# Fitting a minibinder to a phosphotriesterase

How can one small protein satisfy acids, bases and nonpolar groups at once? This site on a gammaproteobacterial phosphotriesterase presents all three, so a binder must balance charge pairing against close packing.

Target sequence: MSDLTFFGWDKKPRTTLRAIKPGDIFCFKFTEDTFGFGRILSTMDEGHCAEILDFFSTEPAISAQQLEQAKRVSHPILLNSYGLFDKKSSGEWRIIASDPGYTPENIEGFYFIYGVPGDLKKIDILGNDSPISDAQAKAYPSCVPKSDAHVKSFIALA

Starting 80-residue minibinder: FNDDFKKMDLEELFKFMIDVMIFYLENRGFFTKEEVDDLINYVKEVLKYVKEEFADYPDKDLREYLEDLLEALIRILERR

In silico complex, binder last:
Amino acid sequence: MSDLTFFGWDKKPRTTLRAIKPGDIFCFKFTEDTFGFGRILSTMDEGHCAEILDFFSTEPAISAQQLEQAKRVSHPILLNSYGLFDKKSSGEWRIIASDPGYTPENIEGFYFIYGVPGDLKKIDILGNDSPISDAQAKAYPSCVPKSDAHVKSFIALA
Amino acid sequence: FNDDFKKMDLEELFKFMIDVMIFYLENRGFFTKEEVDDLINYVKEVLKYVKEEFADYPDKDLREYLEDLLEALIRILERR
């Protein structure tokens, strides 16, 4: 946390996929009156893996202390970062801080599933994959990036 | 696959290719090996077109972001 740099919500930097990196803090409009927050964990070909934080606010701001205290909602989620952070979209998802010294935490045992039935793979957020049976794959989410609406549903059901 | 991508501006093309990626990822089990191979060739044609026709495009970030998406999509498709 000591290396955090805050840009805030009102500074709307152009974001490219190359610029989004582990440790980036994002803020998104959750409802008309509340904002949600998250952290980028890793880069994947399909988008960016992130954690949604259990901190929600009427303001699009989070302190270093609030970040330290926040817990992950449920499990990591794969974001459609290509679409979410595009500055010509709604502007409802923004990178508001960075932590360049960040190393992903609490990621062991978590996987996404990709492939075709009978030939499925499980892949961790660092890109290590291995075969998995169709039956066992049901325990893990698909390696399909999530839209704004899907992330909001993920939060509501958690 | 057809040339309709040449009628799009780069922002339209970028959004279209995101939609192609999501459609493939949601429906991966319904694609034959031949359909995946055709899609790989299509994405490679789009990438070649972007590199050749938009080298001097004013929004260099959008062009590079689109190139990154197309290269990532090729890797996704080849990994099947």
């Amino acid at each position: 946390m000591s290396d955090l740099t805050f840009f805030g919500w009102d500074k709307k930097p152009r974001t490219t996929l190359r610029a989004i990196k582990p440790g980036d803090i994002f803020c998104f409009k959750f409802t008309e009156d509340t904002f949600g927050f998250g952290r980028i964990l890793s880069t994947m070909d399909e988008g960016h893996c992130a954690e949604i934080l259990d901190f929600f606010s009427t303001e699009p701001a989070i302190s270093a202390q609030q970040l330290e205290q926040a817990k992950r909602v449920s499990h990591p989620i794969l974001l459609n970062s290509y679409g979410l952070f595009d500055k010509k979209s709604s502007g409802e998802w923004r990178i508001i801080a960075s932590d360049p010294g960040y190393t992903p935490e609490n990621i062991e045992g978590f996987y996404f599933i990709y492939g075709v039935p009978g030939d499925l793979k499980k892949i961790d957020i660092l890109g290590n994959d291995s075969p998995i049976s169709d039956a066992q794959a049901k325990a893990y989410p698909s390696c399909v990036p999530k839209s704004d609406a899907h992330v909001k549903s993920f939060i509501a059901l958690a | 696959f057809n040339d309709d991508f040449k009628k799009m501006d780069l922002e339209e093309l970028f959004k279209f290719m995101i939609d192609v990626m999501i459609f493939y990822l949601e429906n991966r089990g319904f694609f034959t090996k031949e359909e995946v191979d055709d899609l790989i060739n299509y994405v490679k044609e789009v990438l070649k077109y972007v590199k050749e026709e938009f080298a001097d495009y004013p929004d260099k970030d959008l062009r590079e972001y689109l190139e990154d998406l197309l290269e990532a999509l090729i890797r996704i498709l080849e990994r099947r």

All structures and outcomes here are computed predictions, plausible but untested by experiment. Each mutant is compared with the parent sequence, meaning the best design so far.

## Helix 3 and its charged partners

True or false: swapping binder Arg79 to Ile favors binding. False; predicted binding falls sharply. Arg79 forms salt bridges with target Asp45 and Glu46 and rests against Tyr114. Isoleucine cannot pair with either acid, which may explain why the mutant has no reliable placement on the target.

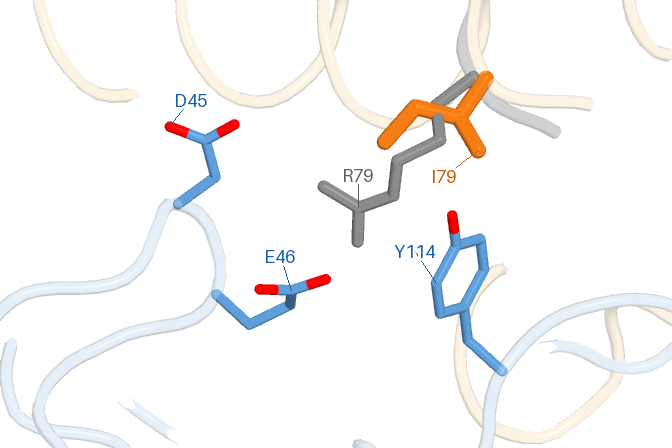
Arg79 to Ile overlaid on the parent pose, with the old side chain gray, the new one orange, and target Asp45, Glu46 and Tyr114 blue. Dashes in these pictures mark polar contacts in a single prediction; the text counts only contacts that most of the models share.

Is the binder worse after Ile76 to His? Yes, it is predicted to bind far worse. Ile76 lies against target Asp45 and Glu46, whereas the mutant finds no convincing pose. A flat, polar ring probably fits this space poorly.

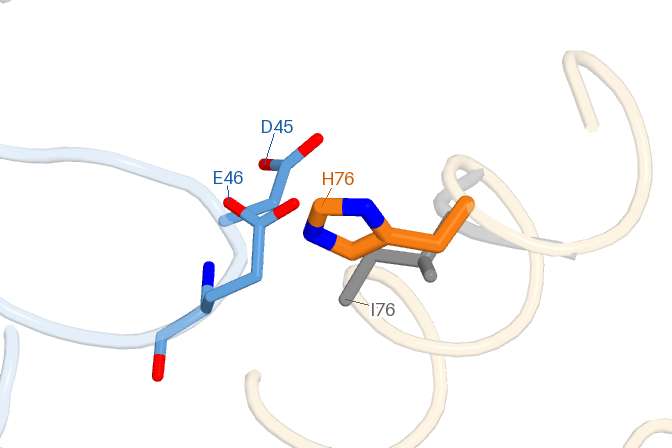
Ile76 to His overlaid on the parent pose, beside target Asp45 and Glu46.

Before binder Glu64 to Asp goes on the order sheet, does it hurt binding? No, it is essentially neutral in the model. The shorter acid keeps the salt bridge to target Arg18 and adds a backbone hydrogen bond to it, without evident benefit. Glu64 stays.

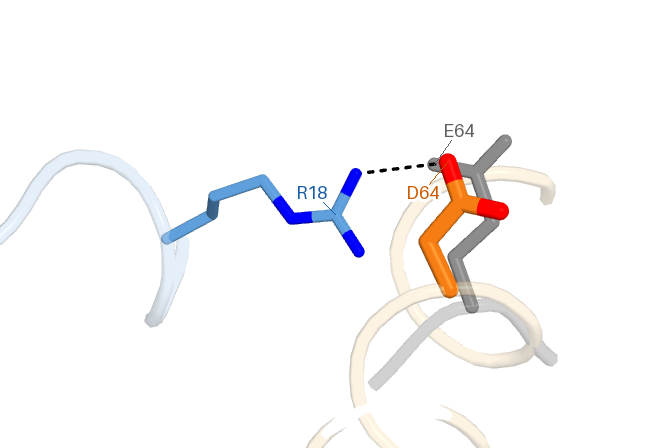
Glu64 to Asp beside target Arg18.

If binder Arg75 to Ile were the only difference, would binding remain the same? No, a large decrease is predicted. Arg75 leans on target Asp45 and pairs with its charge, while isoleucine only grazes it. The lost salt bridge is the likely cost.

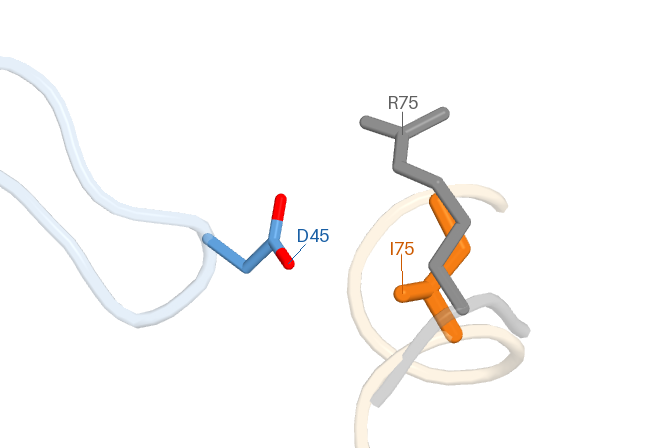
Arg75 to Ile beside target Asp45.

## Helix 1 and the binder's tail

Is binder Leu25 to Tyr a gain, a loss or neutral? A large predicted loss. Leu25 nestles among target Glu46, Val144 and Pro145. With tyrosine the binder cannot be placed reliably, suggesting that the ring needs more room than is available.

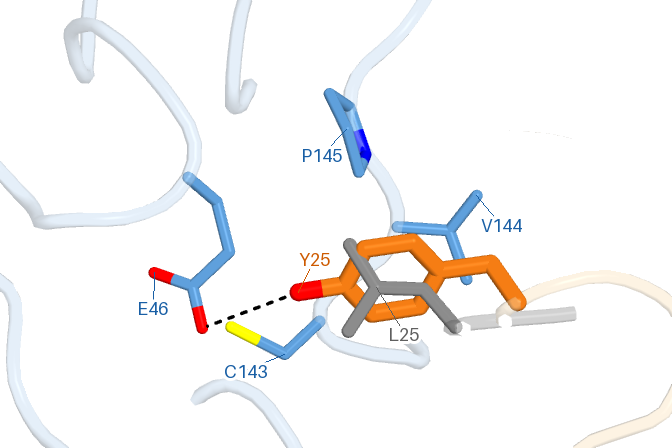
Leu25 to Tyr among target Glu46, Cys143, Val144 and Pro145.

What is the predicted effect of binder Arg80 to His? None. This last residue only brushes target Tyr114 and Gly115, and histidine only brushes target Val116, so little seems to be at stake. Arg80 stays.

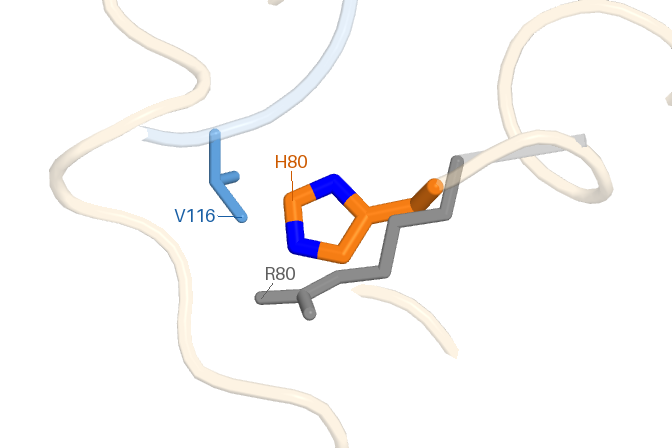
Arg80 to His near target Val116.

## Around target Tyr82 and Lys88

True or false: binder Leu69 to Phe favors binding. False; computed binding is about the same. Both side chains sit against target Tyr82, and an aromatic ring apparently serves no better than leucine, which is retained.

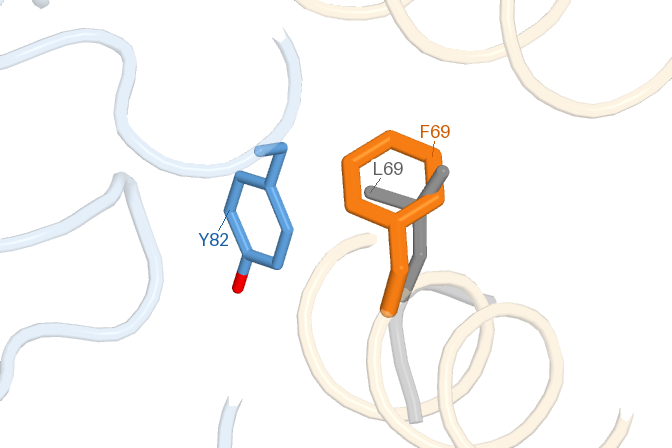
Leu69 to Phe against target Tyr82.

Is the binder worse after Asp59 to Asn together with Leu69 to Ile? Yes, it is expected to bind worse. Position 59 has no lasting target contact before or after, and Ile69 still meets target Tyr82. However, binder Phe14 loses target Tyr82, and binder Leu25 loses target Val144. Isoleucine branches nearer the backbone and may disturb neighboring packing, but neither swap is tested alone.

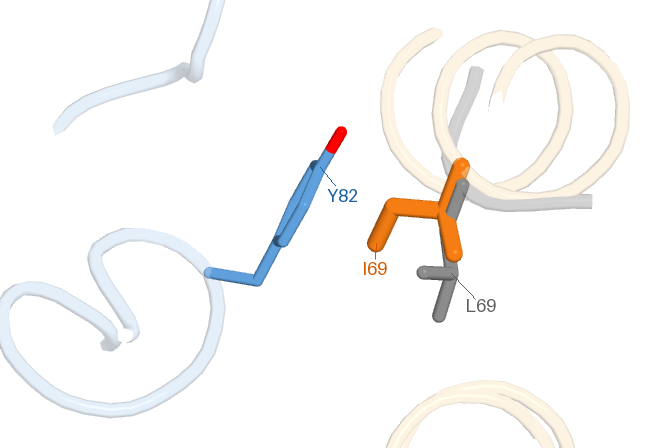
Leu69 to Ile against target Tyr82.

Before ordering binder Glu11 to Arg, should we expect harm? Yes, predicted binding suffers greatly. Glu11 forms a salt bridge with target Lys88, whereas arginine finds no steady partner, plausibly because like charges repel. The pose shifts: binder Tyr65 gains contact with target Arg18, but binder Met21, Leu25 and Arg28 lose target Tyr82, Val144 and Gly115, respectively.

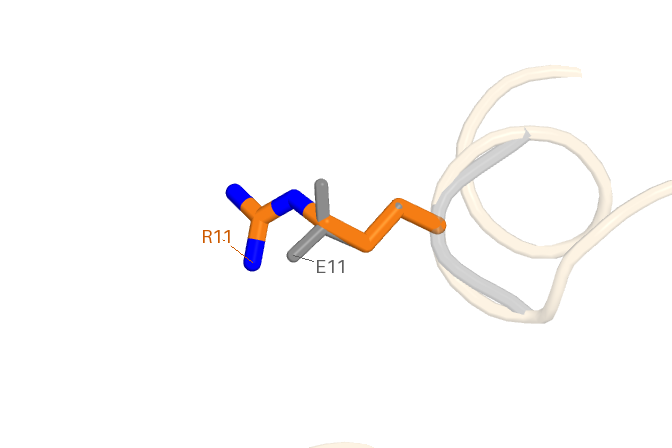
Glu11 to Arg, with the parent binder overlaid on the new pose.

## Beside target Pro145 and Arg18

If binder Leu25 to Thr were the only difference, would binding remain the same? No, it is predicted to increase, and this mutant becomes the parent sequence. Threonine keeps contact with target Val144 and Pro145 but leaves Glu46. Binder Arg28 now forms a salt bridge with that acid and a hydrogen bond to the backbone of target Cys143. Binder Ile22 also reaches target Asn80, while binder Asp61 loses target Thr16. A smaller residue may make room for Arg28, which would also fit the tyrosine result.

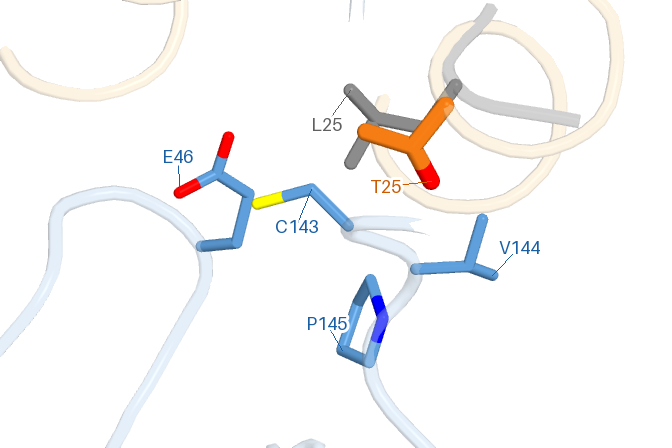
Leu25 to Thr among target Glu46, Cys143, Val144 and Pro145.

Is binder Glu64 to Leu a gain, a loss or neutral? Neutral, by prediction. Leucine gives up both the packing and the salt bridge with target Arg18. That pairing appears dispensable, perhaps because water competes well for both charges. The parent sequence keeps Glu64.

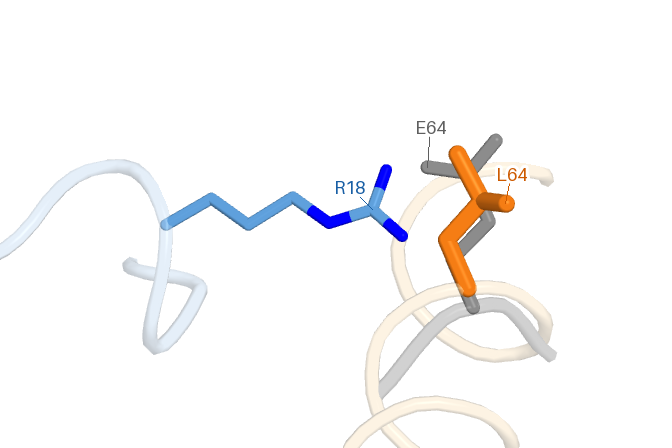
Glu64 to Leu near target Arg18.

## The Tyr82 surface and the periphery

What is the computed effect of binder Ile18 to Leu? None. Either isomer lies against target Tyr82. Added contacts, from binder Tyr65 to target Asp86 and binder Asp68 to target Arg18, bring no clear advantage, so Ile18 stays.

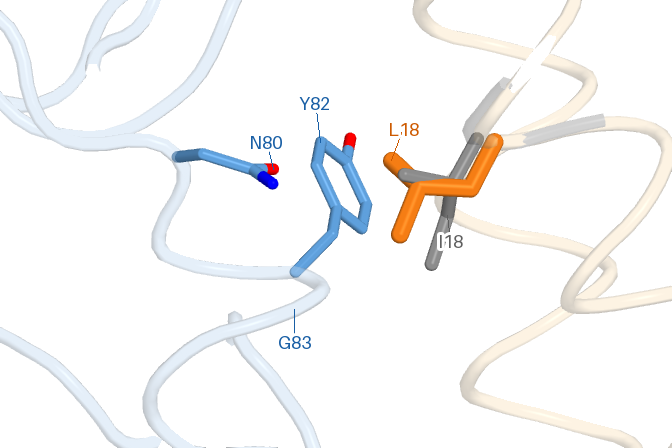
Ile18 to Leu beside target Asn80, Tyr82 and Gly83.

True or false: binder Leu69 to Ile plus Arg80 to Val favors binding. False; modelled binding is far weaker. Ile69 still touches target Tyr82, while Val80 lacks even arginine's glancing contacts. Binder Asp68 gains packing with target Arg18, but binder Arg28 loses target Gly115 and binder Phe14 again loses target Tyr82. That recurrence casts suspicion on Ile69, though the valine may contribute.

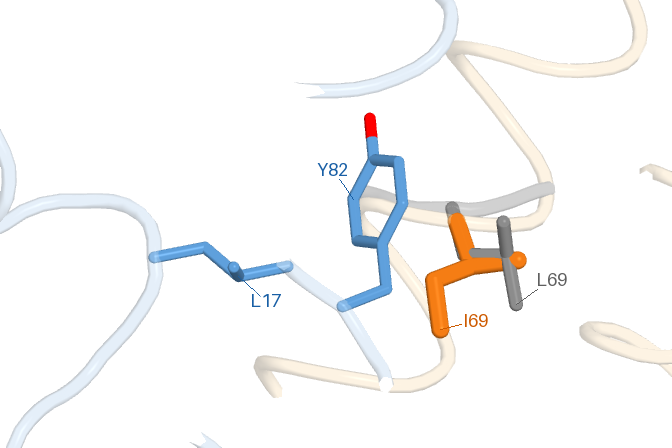
Leu69 to Ile beside target Leu17 and Tyr82.

Is the binder worse after Met21 to Arg together with Tyr65 to Asn? No, it is predicted to bind better, and both swaps enter the parent sequence. Met21 touches target Glu46 and Tyr82; arginine keeps the former, leaves the latter and hydrogen-bonds to the backbone of target Asp45. Asn65 still meets target Leu17, but loses tyrosine's hydrogen bond to that residue's backbone and its contact with target Thr16. Binder Ile22 also loses target Pro145. Positive charge beside the acidic pair may outweigh these losses, but the two swaps cannot be credited separately.

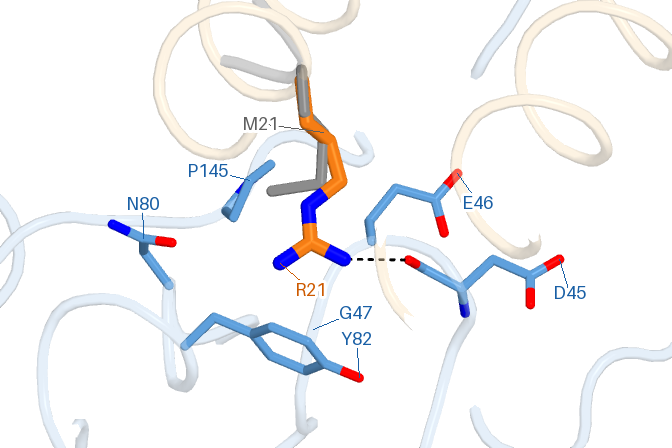
Met21 to Arg among target Asp45, Glu46, Gly47, Asn80, Tyr82 and Pro145.

Before binder Phe14 to Lys is ordered, does it hurt? Yes, predicted binding suffers. Phenylalanine rests against target Tyr82 and Asp86, and lysine trades this packing for a salt bridge to Asp86. Binder Arg21 and Asn65 gain contacts, but binder Glu11 now sits near the like charge of target Asp86. The new pairing probably cannot repay that repulsion and the lost aromatic packing.

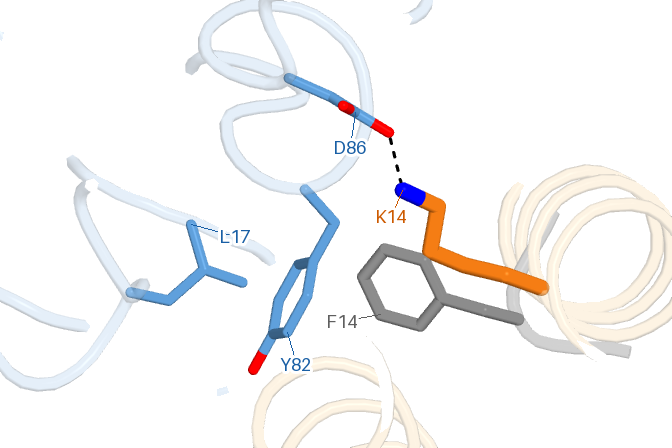
Phe14 to Lys near target Leu17, Tyr82 and Asp86.

If binder Asp4 to Glu were the only difference, would binding remain the same? Yes, about the same in the model. Neither acid holds a target contact from this loop. Binder Glu26 newly touches target Val144, a change the local contacts do not explain. Asp4 stays.

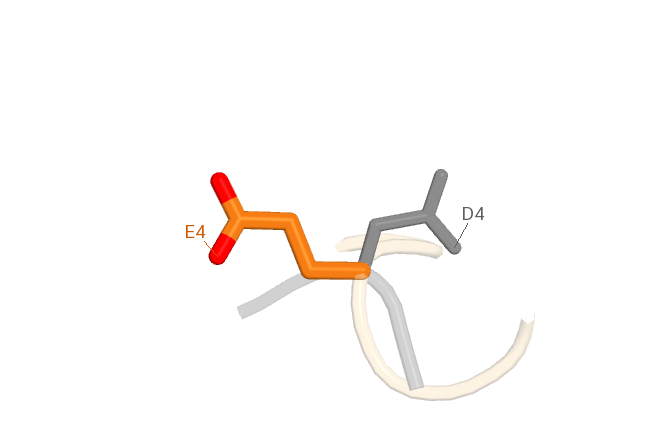
Asp4 to Glu, with no target residue near enough to draw.

## What this target wants

The best design carries Met21 to Arg, Leu25 to Thr and Tyr65 to Asn. Its interface is modelled confidently, and it is predicted to bind better than the starting design.

Final sequence: FNDDFKKMDLEELFKFMIDVRIFYTENRGFFTKEEVDDLINYVKEVLKYVKEEFADYPDKDLRENLEDLLEALIRILERR

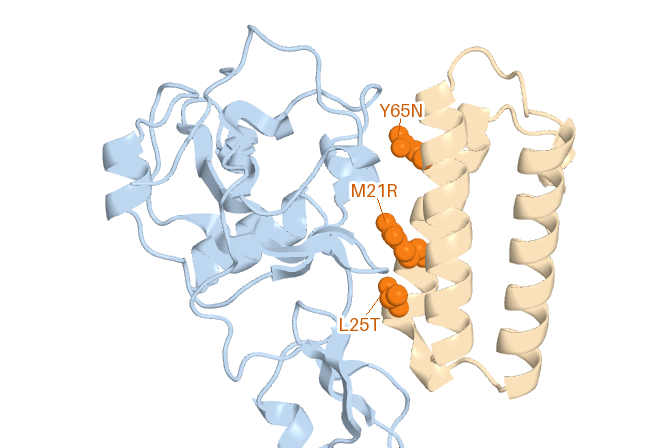
The final complex, with the target pale blue, the binder pale orange and the changed side chains as orange spheres.

The predictions favor positive charge around target Asp45 and Glu46. Binder Arg75 and Arg79 have the clearest support, joined by Arg28 and, as half of a paired swap, Arg21. Within this charged region, binder position 76 does better with isoleucine than histidine, and position 25 does best with compact threonine.

Around target Tyr82, the predictions favor nonpolar packing from the binder: phenylalanine at 14, isoleucine or leucine at 18, and leucine or phenylalanine at 69. Binder position 11 is best left acidic near target Lys88, while binder positions 4, 64 and 80 tolerate the single swaps tried.

The binder changes they disfavor are removing the charge at 75 or 79, placing a bulky ring at 25, adding positive charge at 11 or 14 and, less certainly, using isoleucine at 69.